# Designing a minibinder for an aphid DUF4806 protein: one substitution set at a time

The surface our binder covers is mostly helical. It belongs to a DUF4806 domain-containing protein from Aphidinae, and the binder is a small three-helix protein of 89 residues.

Target sequence: MFLKNIIIEVQKQIIRQLVTLNARIKEQSDYLHTIMMIVSDVQEKQKTLVQPIIALTSNHEFENAYKMLPIPNEDSLNSLKNILSNDVLHDQTVNMLSKIGGSNYKETVRRILRKLITDEFAKLFSYTGHKCNKKAFNKTILGSLLLKAVHSSSFNNTTIKDIEIVASIWLTKASERLKTTPTDFEV

Starting binder sequence: SLMEETLENMLEVLKTSYSFLSGTEKLAEFNPNKEEIEELIGEFKPVLKEIKEAFEEAKATGDLKAIQEFWEKSMEGKDLMLEIVKLLQ

Co-folded model of the target and the binder:
Amino acid sequence: MFLKNIIIEVQKQIIRQLVTLNARIKEQSDYLHTIMMIVSDVQEKQKTLVQPIIALTSNHEFENAYKMLPIPNEDSLNSLKNILSNDVLHDQTVNMLSKIGGSNYKETVRRILRKLITDEFAKLFSYTGHKCNKKAFNKTILGSLLLKAVHSSSFNNTTIKDIEIVASIWLTKASERLKTTPTDFEV
Amino acid sequence: SLMEETLENMLEVLKTSYSFLSGTEKLAEFNPNKEEIEELIGEFKPVLKEIKEAFEEAKATGDLKAIQEFWEKSMEGKDLMLEIVKLLQ
Repeated sequence: MFLKNIIIEVQKQIIRQLVTLNARIKEQSDYLHTIMMIVSDVQEKQKTLVQPIIALTSNHEFENAYKMLPIPNEDSLNSLKNILSNDVLHDQTVNMLSKIGGSNYKETVRRILRKLITDEFAKLFSYTGHKCNKKAFNKTILGSLLLKAVHSSSFNNTTIKDIEIVASIWLTKASERLKTTPTDFEV
Repeated sequence: SLMEETLENMLEVLKTSYSFLSGTEKLAEFNPNKEEIEELIGEFKPVLKEIKEAFEEAKATGDLKAIQEFWEKSMEGKDLMLEIVKLLQ
């Protein structure tokens, strides 16, 4: 009886101390989470400041890269790939493409594609490259630019699969678009 | 259990403290207070090692003294984090 009461009181003290320590450590964890939210806010502010400054300082090189669009051939594609190995120029190009817009995601995808590649070059591609004698559009820098531009636009909820479907149809029809030039309409 | 819950909360503190170190090292590079921030990071790293060691001892032993030491060192680490955040803002 007497020894049992002492053991119960010691166990009660240990449990109380652990409850107190757990509460303090949980409070510390919550506080550090708040600190990390501040760090995240600084990260966002730093991105916003650096991106506009980089755009101003890289304006000349960006204008030259953007003027290469639409890409008409393999040589221009390789040149664009080399230029956009610079992450700043790459991000600027994505940002400009993301502003092209459209009334819906399908039109946005088509408008971005018209900016990226000529019909004459596009006829050599399928989206995945699984068609005979076709290059894989999705493995080029242009495929990467398309996805990133849509996901940086107001249609950022568009799935990769939905973009693929629209792009696949658009690429397949490139030859047909070339046949319907204005000179084909005669009285 | 309460001990398992306590160890989980301690692990969260430790992981968050390492995430803070990684994040602030990147941000310091482009901050006008870079040298002051790097000095504070240099003070934070040994404290973070002590926090990790106290966690490992608490996990291995379940000793309340190790848990108390973890809390005390994490408070020292938090004070350094706040100084760094003031310079980053």

Most of the covered surface lies on one long helical stretch of the target, from I14 to Q46. Greasy residues such as L18, L21, I25, L32, I35 and V42 alternate there with polar ones such as N22, Q28 and Q43. Further along the chain, Y66, M96, K99, R111 and K115 add an edge that is partly aromatic and partly positively charged. The binder meets all this mainly with its helices 1 and 3.

The structures are computed, and so are the outcomes: what follows about binding is presumably a set of sensible guesses from a structure prediction model, and nobody has measured any of it. Each candidate is compared with the parent, meaning the best design so far.

## 1. F30V

The first candidate carries one substitution, F30V, near the end of binder helix 1. It brings a large predicted gain and becomes the new parent. In the starting design, F30 lies against the target's Q46. V30 hardly reaches that residue, so the gain doesn't come from a better grip there. Instead, the neighboring binder loop engages: P32 now rests against the target's Y66 and M96, and N33 hydrogen-bonds to Y66. A plausible reading is that a bulky aromatic ring is simply too large for this spot.

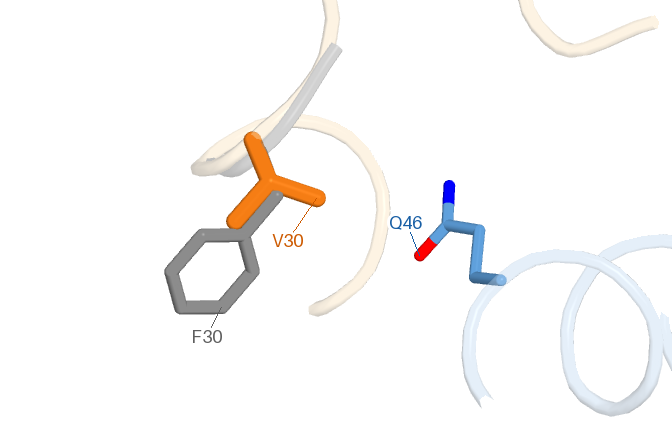
Close-up of F30V near target residue Q46 (blue), with the old side chain in gray, the new one in orange, and the old binder laid onto the new pose. Here and below, any dashes link polar atoms that lie close in one sampled model; the text counts only contacts that most of the models share.

## 2. W71K

Now to binder helix 3, where W71K swaps a large aromatic for a charged chain. The result is a predicted loss, and the parent stays. W71 sits against the target's R24 and I25. K71 still lies along R24 and picks up L21, but it gives up I25, and S74 nearby loses its packing against Q28. The likely problem is charge: K71 places one positive group beside another, R24.

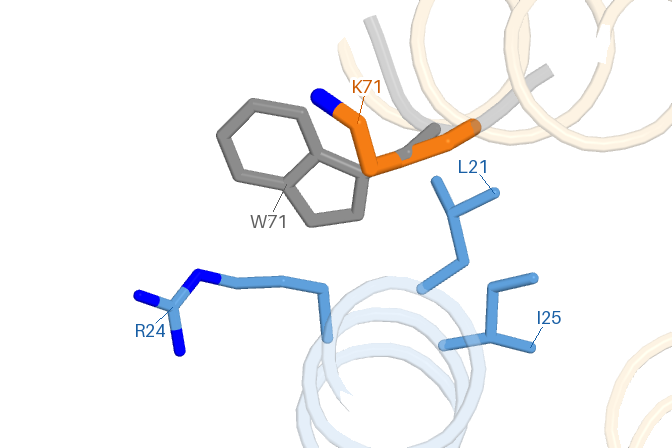
Close-up of W71K with target residues L21, R24 and I25.

## 3. V13H

V13H falls in the middle of binder helix 1. This candidate, too, shows a predicted loss, so F30V remains the parent. V13 nestles among the target's Q28, S29 and L32; H13 keeps Q28 and L32 but lets go of S29. Contacts also disappear further away, at E5, N9 and P32. Our inference is modest: a more polar ring is a poorer partner for greasy L32 than a compact valine.

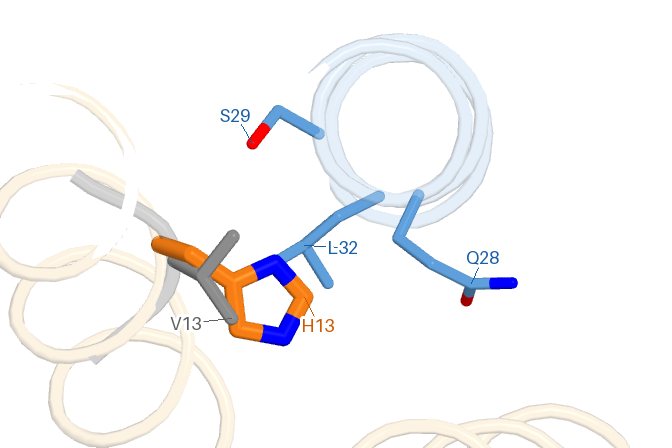
Close-up of V13H with target residues Q28, S29 and L32, the old binder laid onto the new pose.

## 4. L27S + E36D + W71L

Three substitutions arrive together here: L27S on helix 1, E36D on helix 2 and W71L on helix 3. The predicted loss is large, and the parent is unchanged. In the parent, L27 covers the target's V42 and Q43, E36 forms a salt bridge with K115, and W71 rests on R24 and I25. The model can't place this candidate reliably, so there are no new contacts to read. Serine is small and polar, a weak substitute for leucine against V42, and that may contribute. Still, the trio can't tell us which change does the harm.

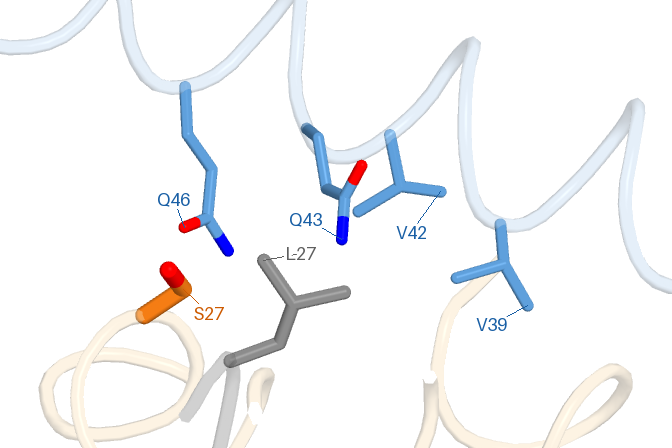
Close-up of L27S with target residues V39, V42, Q43 and Q46, the variant laid onto the earlier design's pose.

## 5. F20W

F20W trades one aromatic for a bigger one on binder helix 1. Despite that family resemblance, the predicted loss is large, and we keep the parent. F20 fills a space beside the target's I35, M36 and V39, and W20 touches the same three residues. N33 even gains M96, while K78 loses L32. These contacts don't account for so big a drop. Tryptophan's extra size may strain the fit, but that is only a guess.

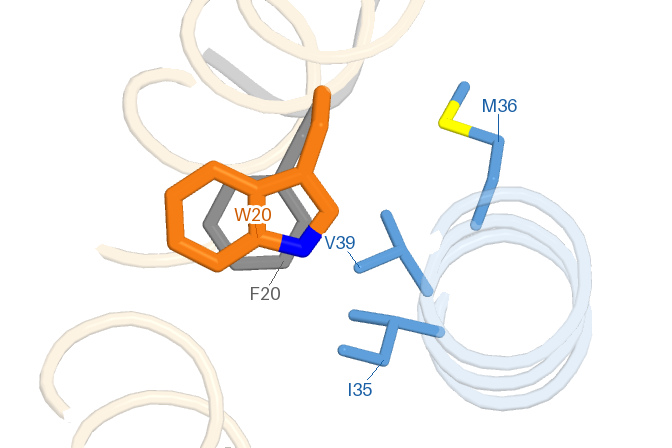
Close-up of F20W with target residues I35, M36 and V39.

## 6. E5D + L82G + L88K

This candidate combines E5D near the start of helix 1 with L82G and L88K on helix 3. It suffers a large predicted loss, and the parent holds. E5 hydrogen-bonds to the target's N22, L82 leans on Y31 and I35, and L88 makes only glancing contact with V42. Once again the model offers no trustworthy placement, so the new contacts are unknown. Glycine has no side chain to offer Y31 and I35, which is a reasonable suspect, though not an isolated one.

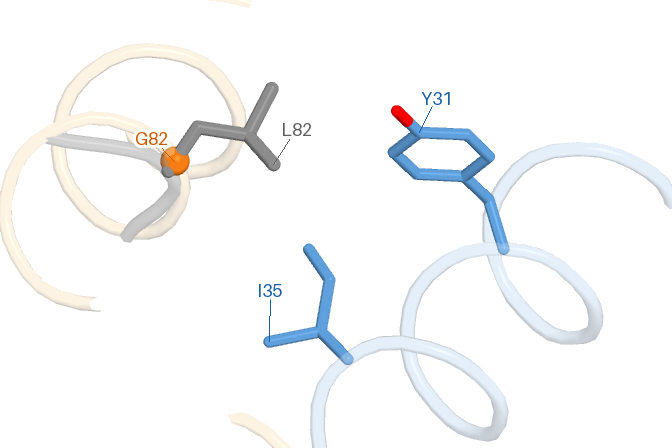
Close-up of L82G with target residues Y31 and I35, the variant laid onto the earlier design's pose.

## 7. T6I + K78W + E83K

Next come T6I on helix 1 and the pair K78W and E83K on helix 3. Together they produce a large predicted loss, leaving the parent in place. I6 still covers the target's L18 and N22 but can't keep T6's hydrogen bond to N22. W78 exchanges Q28 for I35 while holding on to Y31 and L32. At position 83, a salt bridge with R111 vanishes. Charge offers the clearest clue: K83 is positive, like R111, so attraction gives way to repulsion. How much of the loss belongs to that one change remains open.

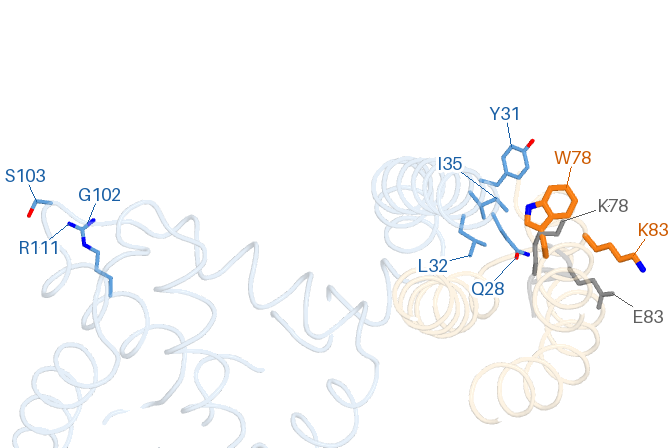
Close-up of K78W and E83K with target residues including Q28, Y31, L32, I35 and R111.

## 8. L2Y + E35Q + L82F

L2Y opens helix 1, E35Q sits on helix 2, and L82F returns us to a position on helix 3 we have already seen. The predicted loss is large, and the parent survives. Y2 keeps the target's L18 and V19 but drops N22. E35 has only a faint contact with K115, and Q35 has none that lasts. F82 merely grazes Y31 and no longer rests on I35, while E83 loses its salt bridge with R111. Perhaps the larger ring at 82 fits less well than leucine, but the three changes can't be separated.

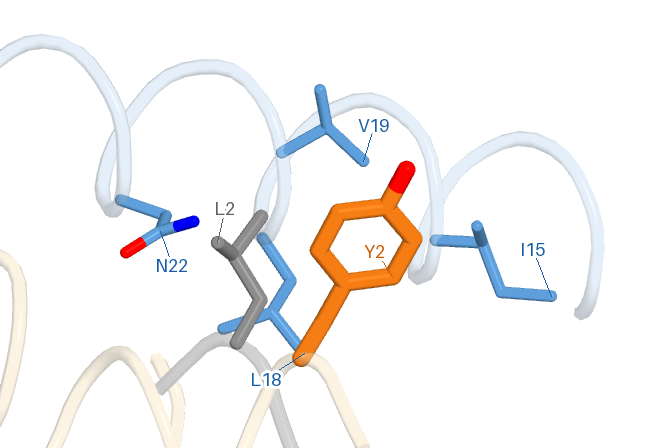
Close-up of L2Y with target residues I15, L18, V19 and N22.

## 9. G23T + N33M + L64T

Here we have G23T on helix 1, N33M in the loop after it and L64T on helix 3. The prediction is essentially level with the parent, which therefore stays. T23 finds the target's V39. M33 gives up the hydrogen bond to Y66 but lies across Y66, M96 and K99. T64 swaps L64's greasy contacts with I14, Q17 and L18 for a hydrogen bond to Q17. Elsewhere, E35 gains a salt bridge with K115, while P32 loses Y66 and V85 loses I38. Gains and losses seem to cancel, so no single change can be graded.

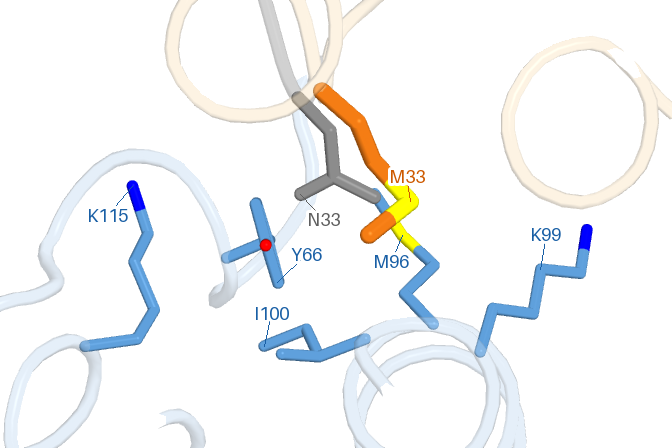
Close-up of N33M with target residues Y66, M96, K99, I100 and K115.

## 10. P32R

P32R is a lone substitution in the binder's first loop. It causes a large predicted loss, and the parent carries on. P32 sits against the target's Y66 and M96. With R32, the model no longer settles on a dependable placement, so we can't say where the arginine goes. The likely trouble is that a long, charged chain replaces a compact, nonpolar one beside an aromatic ring and a methionine.

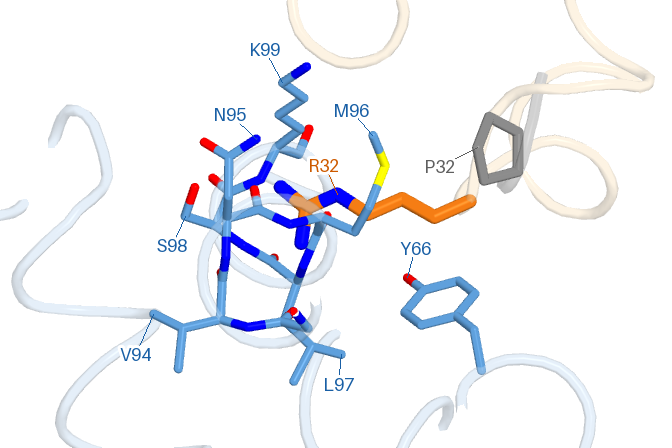
Close-up of P32R with target residues including Y66, M96 and K99, the variant laid onto the earlier design's pose.

## 11. G23A + E38K + W71L

This candidate joins G23A on helix 1, E38K on helix 2 and W71L on helix 3. It shows a predicted gain and becomes the new parent, so all three substitutions are carried forward alongside F30V. A23 has only light contact with the target's V39 and Q43, and position 38 has no steady contact before or after. L71 keeps both of W71's partners, R24 and I25, and S74 adds a hydrogen bond to Q28. Leucine is smaller but still greasy, which may be enough here. The trio doesn't show which member earns the gain.

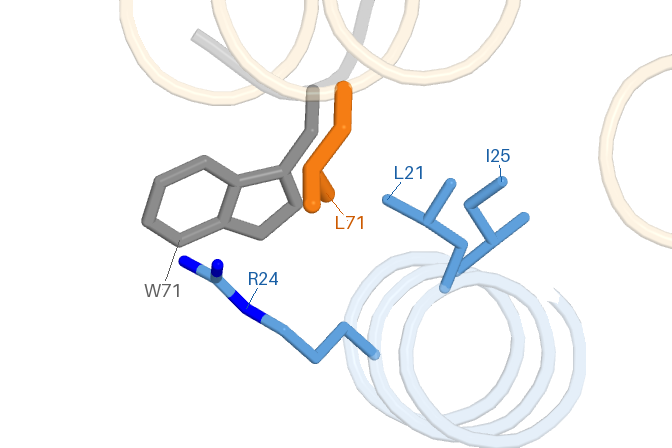
Close-up of W71L with target residues L21, R24 and I25.

## 12. V30A

Back at position 30, V30A trims the side chain further. The prediction doesn't move, and the parent remains. Both V30 and A30 only brush the target's Q46. With so little contact at stake, losing a bit more bulk probably costs nothing.

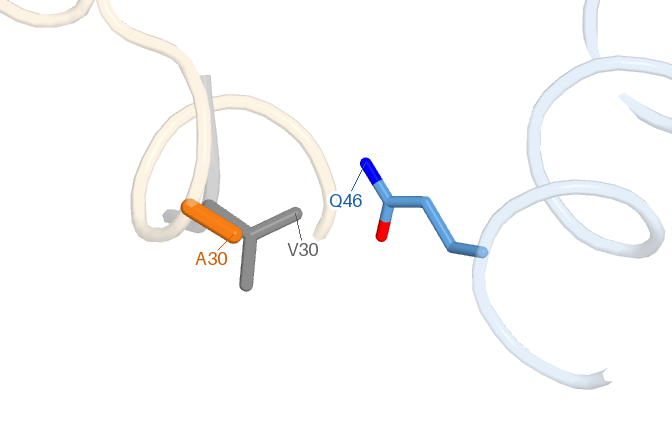
Close-up of V30A with target residue Q46.

## 13. N9G + V13A + S74A

N9G and V13A on helix 1 join S74A on helix 3. This is a predicted loss, and the parent stands. N9 gives up its hydrogen bond to the target's N22 and its packing on K26. A13 only skims Q28 and L32, and A74 loses its hydrogen bonds to Q28. E5 turns from N22 to a salt bridge with K26, which evidently doesn't compensate. All three new side chains are smaller and offer less to hold, a fair explanation for the set as a whole.

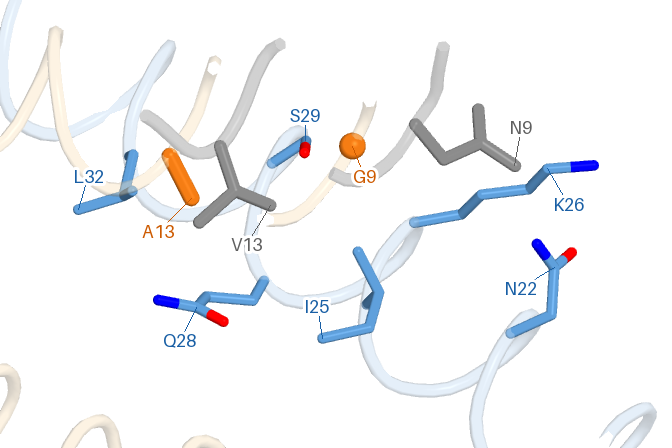
Close-up of V13A and N9G with target residues including N22, K26, Q28, S29 and L32.

## 14. S17V + V30S + S74T

S17V and V30S sit on helix 1, S74T on helix 3. The candidate comes out even with the parent, which we keep. V17 touches the target's L32 as lightly as S17 did, and S30 gains a hydrogen bond to Q46. T74 still packs against Q28 but loses the hydrogen bonds there, while K78 gains one to the same residue. V13, however, loses its hold on Q28 and L32. The likeliest reading is a trade, with new polar contacts offsetting lost ones.

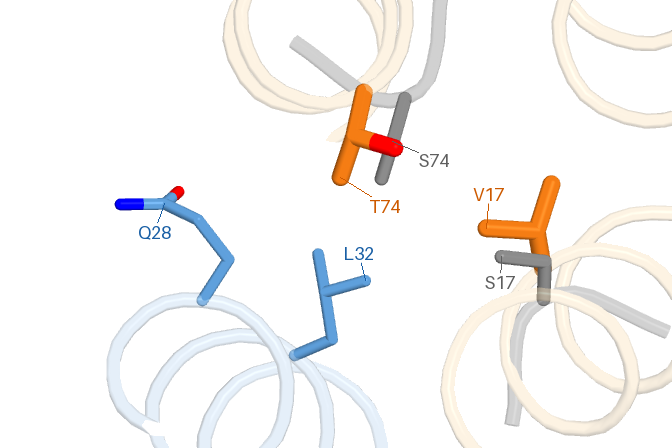
Close-up of S74T and S17V with target residues Q28 and L32.

## 15. S19N + K26E + Q68K

S19N and K26E, both on helix 1, are combined with Q68K on helix 3. The prediction again matches the parent, so nothing is carried forward. N19 has the same faint contact with the target's M36 as S19, and position 26 has no steady contact either way. K68 stays against L21 and adds a hydrogen bond to Q17. E39 gains a salt bridge with R114, while L64 loses L21. Lysine's long chain can both lie along a greasy residue and hydrogen-bond, which may be why it is tolerated.

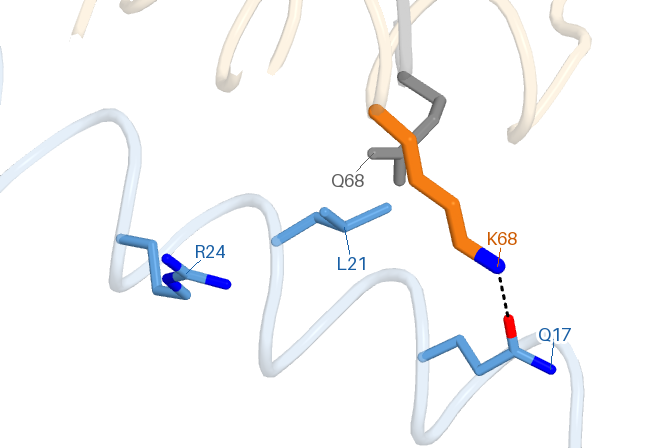
Close-up of Q68K with target residues Q17, L21 and R24.

## The design we end with

The overall best is the candidate that added G23A, E38K and W71L to F30V. Against the starting design, its predicted gain is large.

Final binder sequence: SLMEETLENMLEVLKTSYSFLSATEKLAEVNPNKEEIKELIGEFKPVLKEIKEAFEEAKATGDLKAIQEFLEKSMEGKDLMLEIVKLLQ

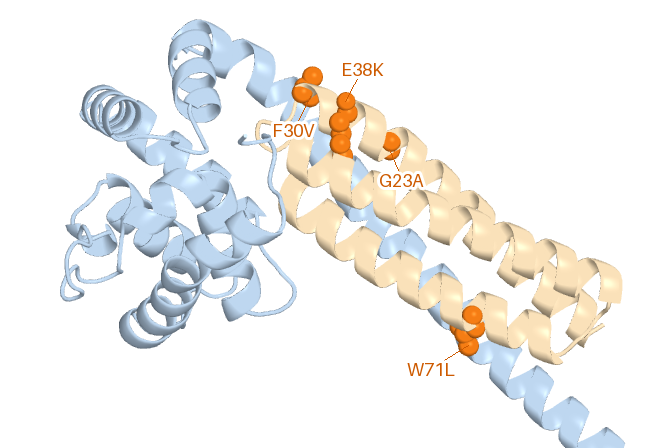
The whole final complex, target in pale blue and binder in pale orange, with the side chains that differ from the start shown as orange spheres.

## What this target wants from a binder

The predictions favor a greasy core along helices 1 and 3, sized with care. At position 20, phenylalanine suits the target's I35, M36 and V39, and tryptophan alone is costly. Position 13 favors valine beside L32: histidine alone is worse, and alanine appears in a losing set. Position 82 seems to want leucine against Y31 and I35, since glycine and phenylalanine both sit in losing sets, though neither was tested alone.

Position 71 calls for a nonpolar side chain near R24 and I25. Lysine loses there, while leucine belongs to the best design but also to one losing trio. At position 30, small is better: valine clearly beats phenylalanine, alanine matches valine, and serine does no visible harm in its set. In the loop, P32 is worth keeping beside Y66 and M96, and arginine is best avoided.

Around this core, charge and polarity should match the target. Acidic E83 and E36 suit R111 and K115, and polar residues at 5, 6 and 9 suit N22, though the evidence for all of these comes from grouped changes. Positions 64 and 68 look more forgiving, again only within sets. In short, the predictions favor filling the greasy stretch without overfilling it, and keeping positive charge away from R24 and R111.